# Fitting a minibinder to NapF

A site that mixes oily side chains with exposed backbone and charged groups poses a chemical problem: how can a binder cover it without stranding polar atoms away from water? Our target is the ferredoxin-type protein NapF from Alphaproteobacteria, and our binder has 77 residues. All structures and effects described here are computed predictions, and real binding may differ.

Target sequence: MSSAPKLTSRRAFFSGLRGLPADAGETHTPNIIRPPWSWGFEDHCTACGDCIPACPENIIKAGPDGHPEIDFAKGECTFCDACADACNEPVFDRSAPAPWHLDVSVSSKCFAENGVYCRSCGDVCPESAIRIIPQLGGRARVLIGDDLCTGCGACFSACPVDAISIKPATEIAHG

Starting binder: NNNSPYMIKIRIPRKKSKRPVEVYFIGPNKKEGLELLRLVLELLGLSYLSPEEVVRRREMRGIAKDGDEITLEIEVQ

Structure prediction before any mutation:
């Protein structure tokens, strides 16, 4: 019983560095994505930074709280395990069936949903998870199949109008 | 001919892609084709560009709202 109560929540401290106070909601890290399979992140990450240079796609950066975060603007995850291999703490759990839980969505900026032919995200998706379904008036509906999508982020940088959003899934059931 | 279908094909280079993004649209006539191009320019953050001038020049450079330089290569059919 050597621990005093934590001086503050870790989020309150880092919120000051990010310019936002923590609150009771989920706003402290609403869009921060941690490396794949880092299911032990909250309990074990020491912010050592070793995973950052290990990523061959260069998509891991130090976040505002000092911990690693994924930046899909730089590229995609190939699920190569280099970040896990570089980590000397029990942060990564490859026994888990999923690398992460990410919501991938399409905004109203999408060319295809505005009547402009575009298949860029569908063409790059390695899992063929993206369906572009013709609609009336020359428009299309773009659907991302949650059952096929790995969250790799390839579609994010392919989109010419930044219509793709990728963020951690909420704990609310999706279906 | 203003009464013919008006197809515009646009190539948009991307830093992360081996190929530029190619999009196209077909208006039932020139007027509606240009209005779709206006929408495309708005979505790209290039609403300060004239659709008519973009088609005439066949290549335009612009600075999107996020500061990125975008090159549009235009083909009208």
């Amino acid at each position: 019983m050597s621990s005093a109560p934590k001086l503050t929540s870790r989020r309150a401290f880092f919120s000051g560095l990010r310019g936002l106070p923590a609150d009771a909601g989920e706003t402290h890290t609403p869009n921060i994505i941690r490396p794949p399979w880092s299911w032990g992140f909250e309990d074990h990450c020491t912010a050592c930074g070793d995973c950052i240079p290990a990523c061959p796609e260069n998509i891991i950066k130090a976040g505002p709280d000092g911990h690693p975060e994924i930046d899909f603007a730089k590229g995609e995850c190939t699920f190569c395990d280099a970040c896990a291999d570089a980590c000397n703490e029990p942060v990564f759990d490859r026994s888990a069936p999923a690398p992460w839980h990410l919501d991938v969505s399409v905004s109203s900026k999408c060319f295809a949903e505005n009547g402009v032919y575009c298949r860029s995200c569908g063409d790059v998706c390695p899992e063929s998870a993206i369906r572009i379904i013709p609609q009336l008036g020359g428009r299309a509906r773009v659907l991302i199949g949650d059952d096929l999508c790995t969250g790799c982020g390839a579609c994010f940088s392919a989109c010419p109008v930044d219509a793709i959003s990728i963020k951690p899934a909420t704990e609310i059931a999706h279906g | 001919n203003n009464n013919s279908p008006y197809m515009i094909k646009i190539r948009i280079p991307r830093k992360k892609s081996k190929r530029p993004v190619e999009v196209y649209f077909i208006g039932p006539n020139k007027k509606e084709g240009l209005e779709l191009l206006r929408l495309v320019l708005e979505l790209l953050g290039l609403s300060y560009l004239s659709p008519e001038e973009v088609v005439r020049r066949r290549e335009m450079r612009g600075i999107a709202k996020d500061g990125d330089e975008i090159t549009l290569e235009i083909e009208v059919q």

Each trial makes replacements in the binder and is compared with the best design so far.

## The first helix and its surroundings

Problem 1. Is the predicted effect of K16Y with L39Q on affinity enhancing, neutral or detrimental?

Solution. Strongly detrimental. Originally, loop residue K16 grazes target A73, K74, G75 and S157, while helix residue L39 rests against target N114. The variant has no reliable pose, so neither replacement can be singled out.

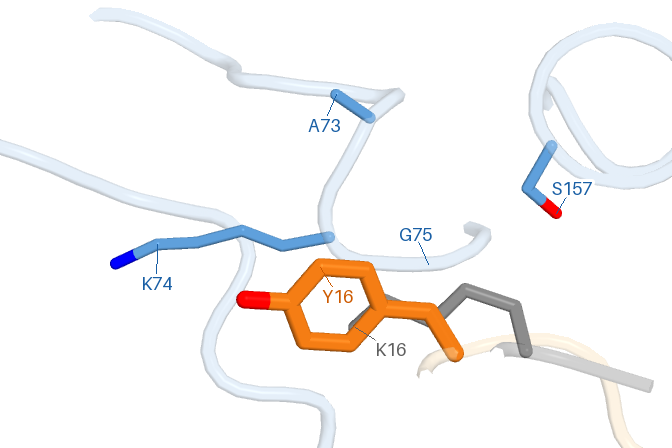
K16Y near target A73, K74, G75 and S157, with the old side chain gray, the new one orange and target residues blue. Dashes in these pictures mark polar contacts in a single prediction; the text follows the consensus of the predictions, so the two can differ.

Problem 2. How do E22M and L43F look for predicted binding?

Solution. Poor; it deteriorates. Strand position 22 loses a faint contact with target Y117. On the helix, F43 keeps leucine's contacts with target K109, F111 and N114 and adds V161. The ring may fit awkwardly, but the contacts do not explain the decline.

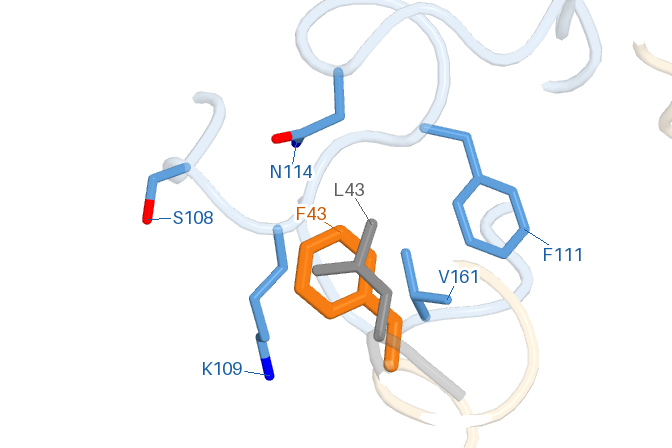
L43F beside target S108, K109, F111, N114 and V161.

Problem 3. Are L39A and V40I together neutral for predicted binding?

Solution. No, they are very detrimental. These helix positions originally cover target N114, F111 and V116, and the variant has no dependable pose. Both trials that replace L39 end this way, hinting that leucine matters, though it is never changed alone.

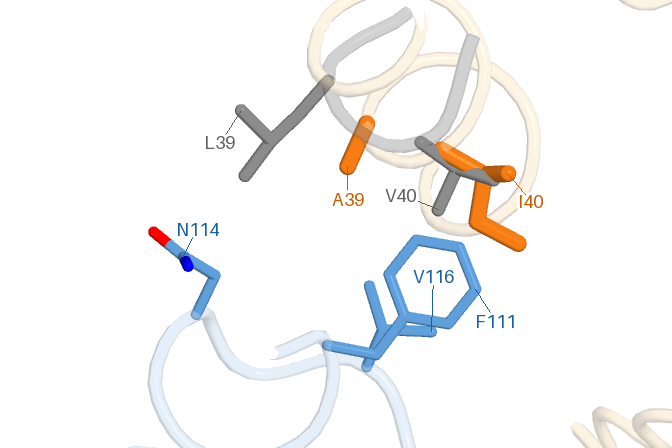
L39A and V40I with target F111, N114 and V116.

Problem 4. How would you classify the predicted effect of K31E with V40I?

Solution. Detrimental. Helix position 31 makes no lasting contact with either charge, and I40 touches target F111 and V116 as valine does. Binder L39 gains target V116, but binder Y24 stops packing against target Y117. Isoleucine may subtly disturb the fit, or the charge reversal may act indirectly.

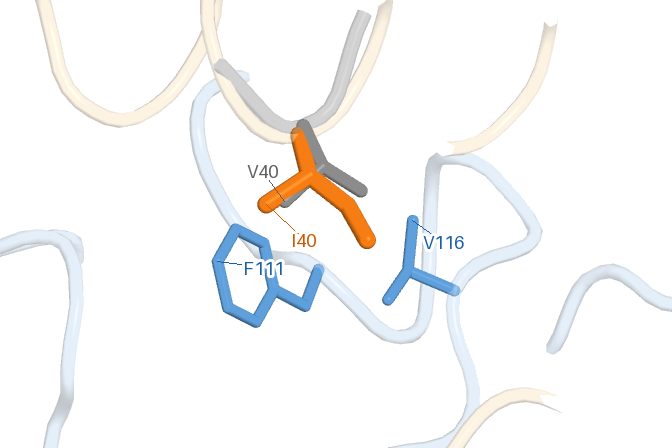
V40I beside target F111 and V116.

## The first and second strands

Problem 5. What is the outlook for modelled binding with R14E and F25Y?

Solution. Poor; it weakens. On the first strand, R14 hydrogen-bonds to the target backbone at S157, C159 and P160, lies against P160 and forms a salt bridge with D162. Glutamate keeps none of this, plausibly because it cannot donate those bonds and repels aspartate. On the second strand, Y25 loses phenylalanine's contact with target V116, and binder Y24 again loses its packing on target Y117.

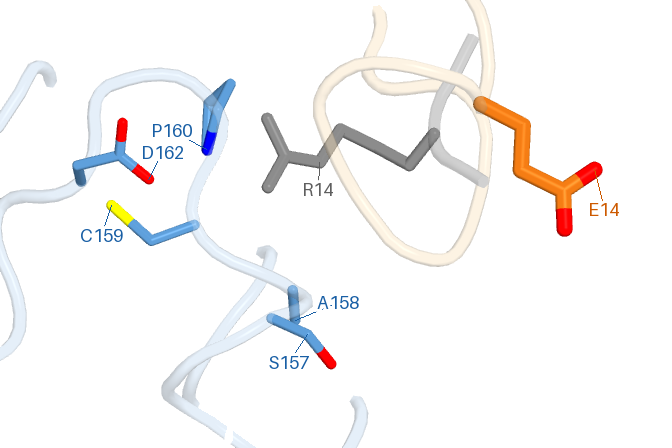
R14E with target S157, A158, C159, P160 and D162.

Problem 6. Do R14K and L36M leave predicted binding unchanged?

Solution. No, they are beneficial, and both carry forward. K14 stays positive but retains only the hydrogen bond to the backbone of target S157. On the helix, M36 reaches target G115, where leucine has no steady contact. Flexible methionine may fit closely against a residue with no side chain, though the credit cannot be divided.

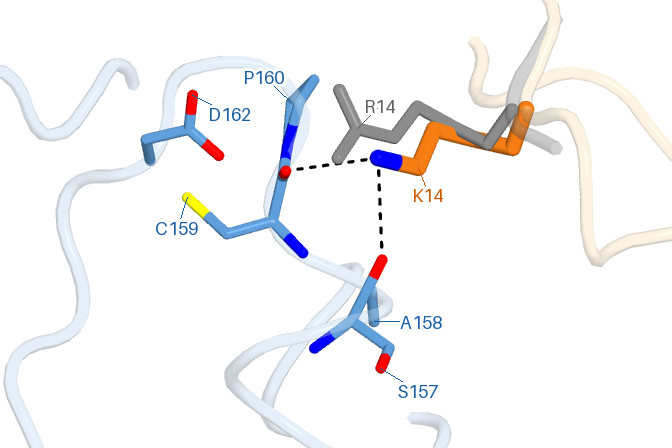
R14K with target S157, A158, C159, P160 and D162.

Problem 7. Are V23H and Y24F, on the second strand, expected to enhance affinity, preserve it or reduce it?

Solution. They reduce it greatly. V23 sits against target F111, V116 and C118. Histidine loses V116, touches P160 and hydrogen-bonds to S120, and the pose shifts. F24 only brushes target Y117, losing tyrosine's packing and backbone hydrogen bond. Binder R19 gains a salt bridge with target E76, and binder M36 reaches target V116, but these do not compensate. A larger, polar ring at 23 may push the strand out of place.

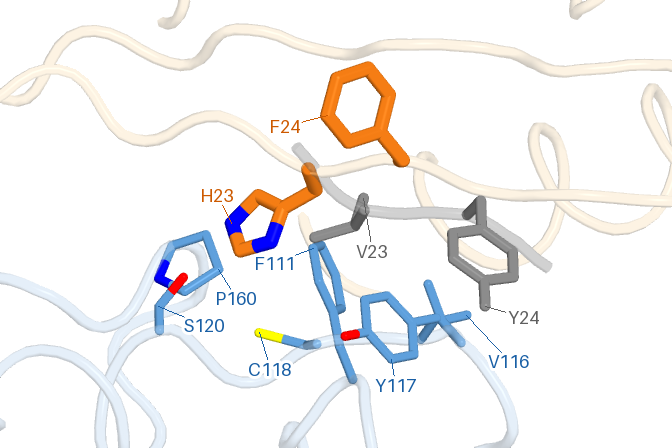
V23H and Y24F with target F111, V116, Y117, C118, S120 and P160.

## The outer positions

Problem 8. How does predicted binding fare with G27K and K65E?

Solution. Well; it improves, and both are kept. Neither strand position 27 nor loop position 65 steadily touches the target, before or after. Binder M36 moves from target G115 to V116, while binder I12 loses target F111 and P160. These shifts offer no clear reason for the gain.

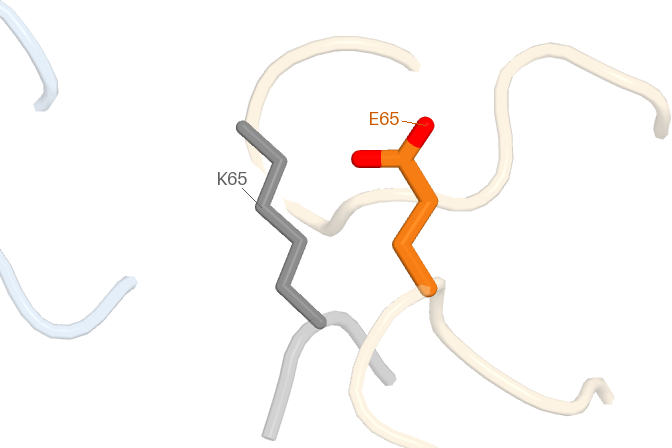
K65E, with the old binder laid onto the new pose and no target residue near enough to draw.

Problem 9. Is P13L with M60I a neutral change for computed binding?

Solution. No, it is beneficial, and both join the best design so far. These positions, on the first and third strands, make no stable target contact in either form. However, binder I12 regains target F111, binder K14 hydrogen-bonds to the backbone of target P160, and binder V21 meets target S120. Leucine restores the backbone NH that proline lacks, and isoleucine favors strands, so either might steady the sheet.

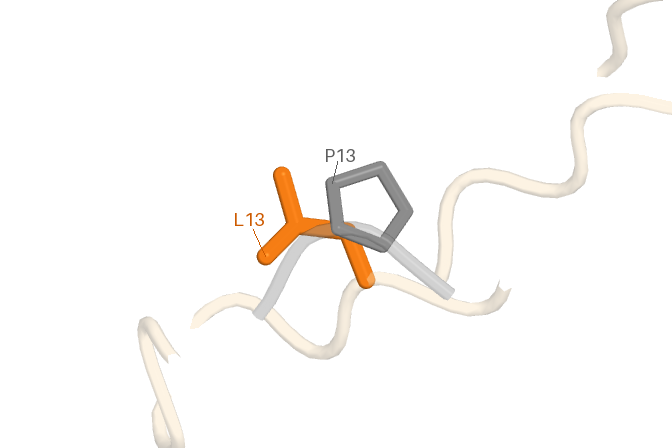
P13L, with no target residue near enough to draw.

## The second strand and its neighbors

Problem 10. Enhancing, neutral or detrimental: what is predicted for I12T with V23E?

Solution. Severely detrimental. T12 keeps target P160 but loses F111, and binder K14 loses its bond to the P160 backbone. E23 touches the same target residues as valine: F111, V116 and C118. Placing a charge among these nonpolar groups probably costs hydration with little in return.

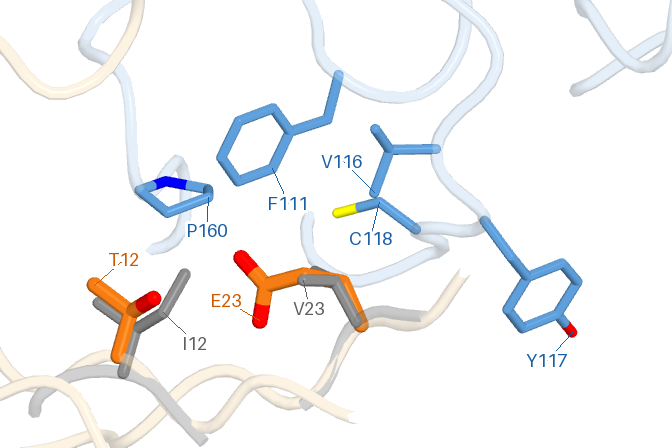
I12T and V23E with target F111, V116, Y117, C118 and P160.

Problem 11. How do Y24S and V40M look for expected binding?

Solution. Unremarkable; it stays about the same, and neither is kept. S24 gives up packing against target Y117 but preserves their backbone hydrogen bond. M40 adds target V116 to valine's contact with F111. Either the ring at 24 is dispensable or methionine offsets its loss.

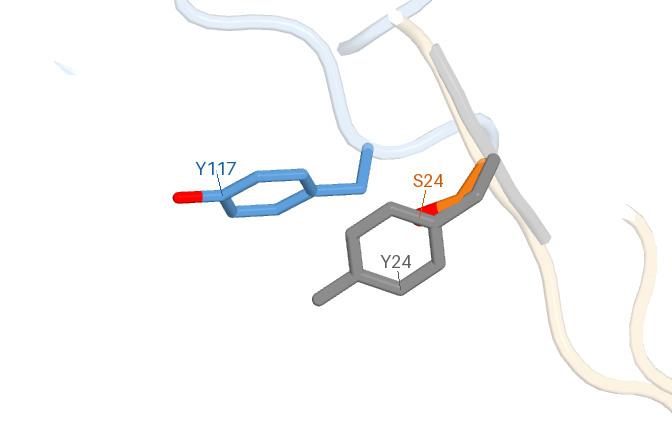
Y24S beside target Y117.

Problem 12. Are R19E and Y24F neutral as far as predicted binding goes?

Solution. Yes, roughly, so the best design so far stands. Loop position 19 has no persistent contact with either charge. F24 retains both the backbone bond and the packing with target Y117, suggesting that tyrosine's hydroxyl is unnecessary and that V23H is the likelier cause in trial 7.

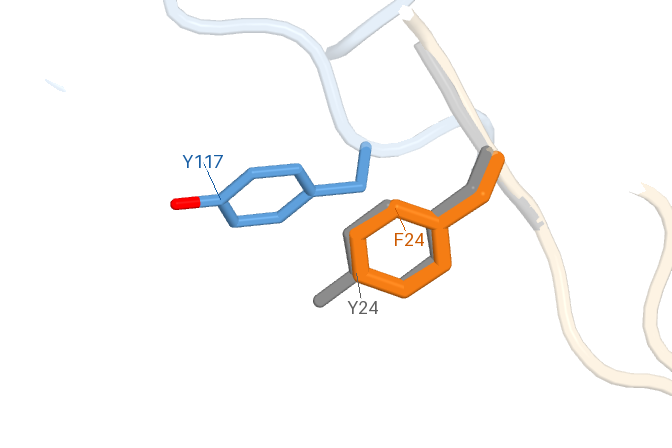
Y24F beside target Y117.

Problem 13. How would you class the modelled effect of R19E with L44K on affinity?

Solution. Detrimental. E19 again stays clear of the target. On the helix, L44 covers target F111 and V161. Lysine keeps V161 but leaves F111 to touch P160 and bond to its backbone, while binder K14 loses that bond. Since R19E is tolerated in trial 12, the loss of leucine's nonpolar cover is the likelier cause.

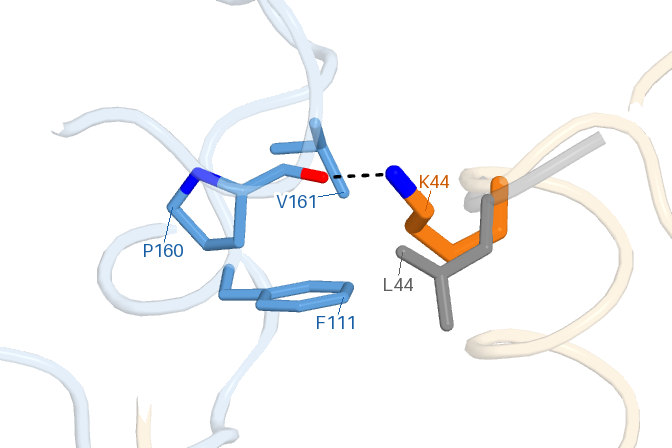
L44K with target F111, P160 and V161.

Problem 14. What are the prospects for predicted binding with Y24H and D66Y?

Solution. Little changes, and neither is adopted. H24 preserves the backbone bond and packing with target Y117. In the loop, Y66 removes a negative charge near target D162 but makes no steady contact, and binder K14 loses its bond to target P160. Relieving the repulsion brings no evident net gain.

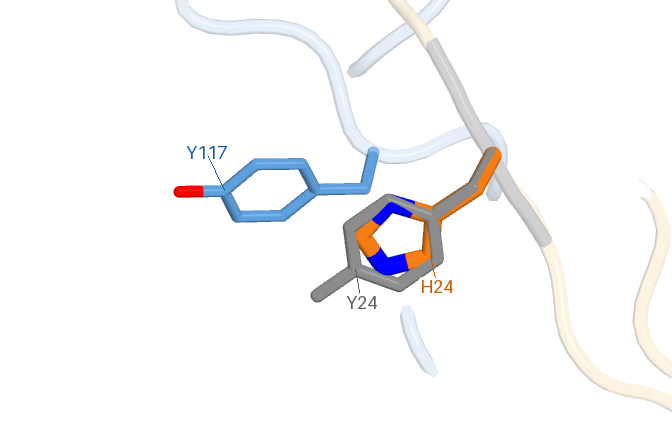
Y24H beside target Y117.

Problem 15. Is V23S with L44V neutral for expected binding?

Solution. No, it is highly detrimental. V23 and L44 both contact target F111, and between them also cover V116, C118 and V161. With smaller side chains, no credible pose emerges, perhaps because too little nonpolar surface remains.

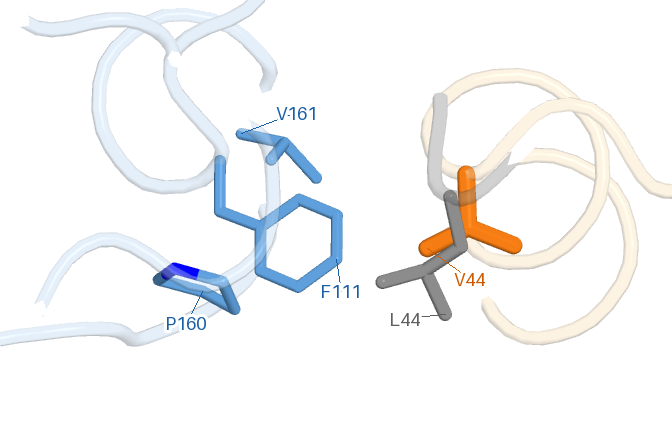
L44V with target F111, P160 and V161.

## The whole interface

The best design overall comes from trial 9 and carries P13L, R14K, G27K, L36M, M60I and K65E. Its interface is confidently modelled, and its predicted binding is far better than the starting binder's.

Final binder: NNNSPYMIKIRILKKKSKRPVEVYFIKPNKKEGLEMLRLVLELLGLSYLSPEEVVRRREIRGIAEDGDEITLEIEVQ

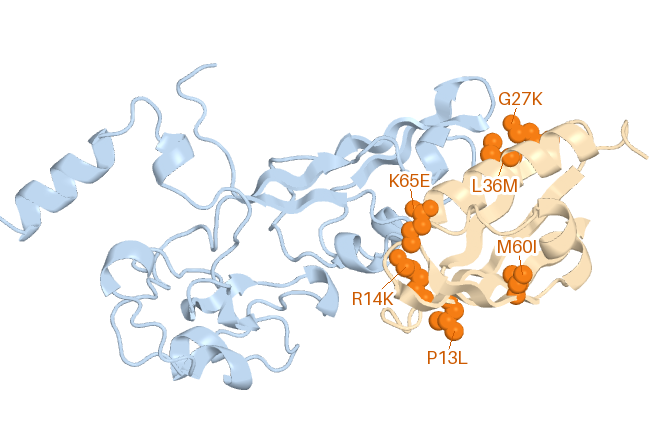
The final complex, with the target pale blue, the binder pale orange and side chains that differ from the start as orange spheres.

What does NapF want from a binder? Paired replacements leave individual contributions uncertain, but the predictions favor nonpolar cover around target F111 from binder I12, V23, V40, L43 and L44. Binder F25 and M36 extend it over target V116, V21 meets target S120 and P160, and L39 rests on target N114.

They also favor a positive hydrogen-bond donor at binder position 14, where the final lysine bonds to the backbone of target P160 and pairs with D162. Binder position 24 bonds to target Y117 through its backbone and accepts varied side chains. Residues away from the contact surface deserve attention too.

The predictions argue against polar or charged residues at binder positions 12, 23 and 44, an acid at 14, and replacing L39. Extra contacts alone are no guarantee of better predicted binding.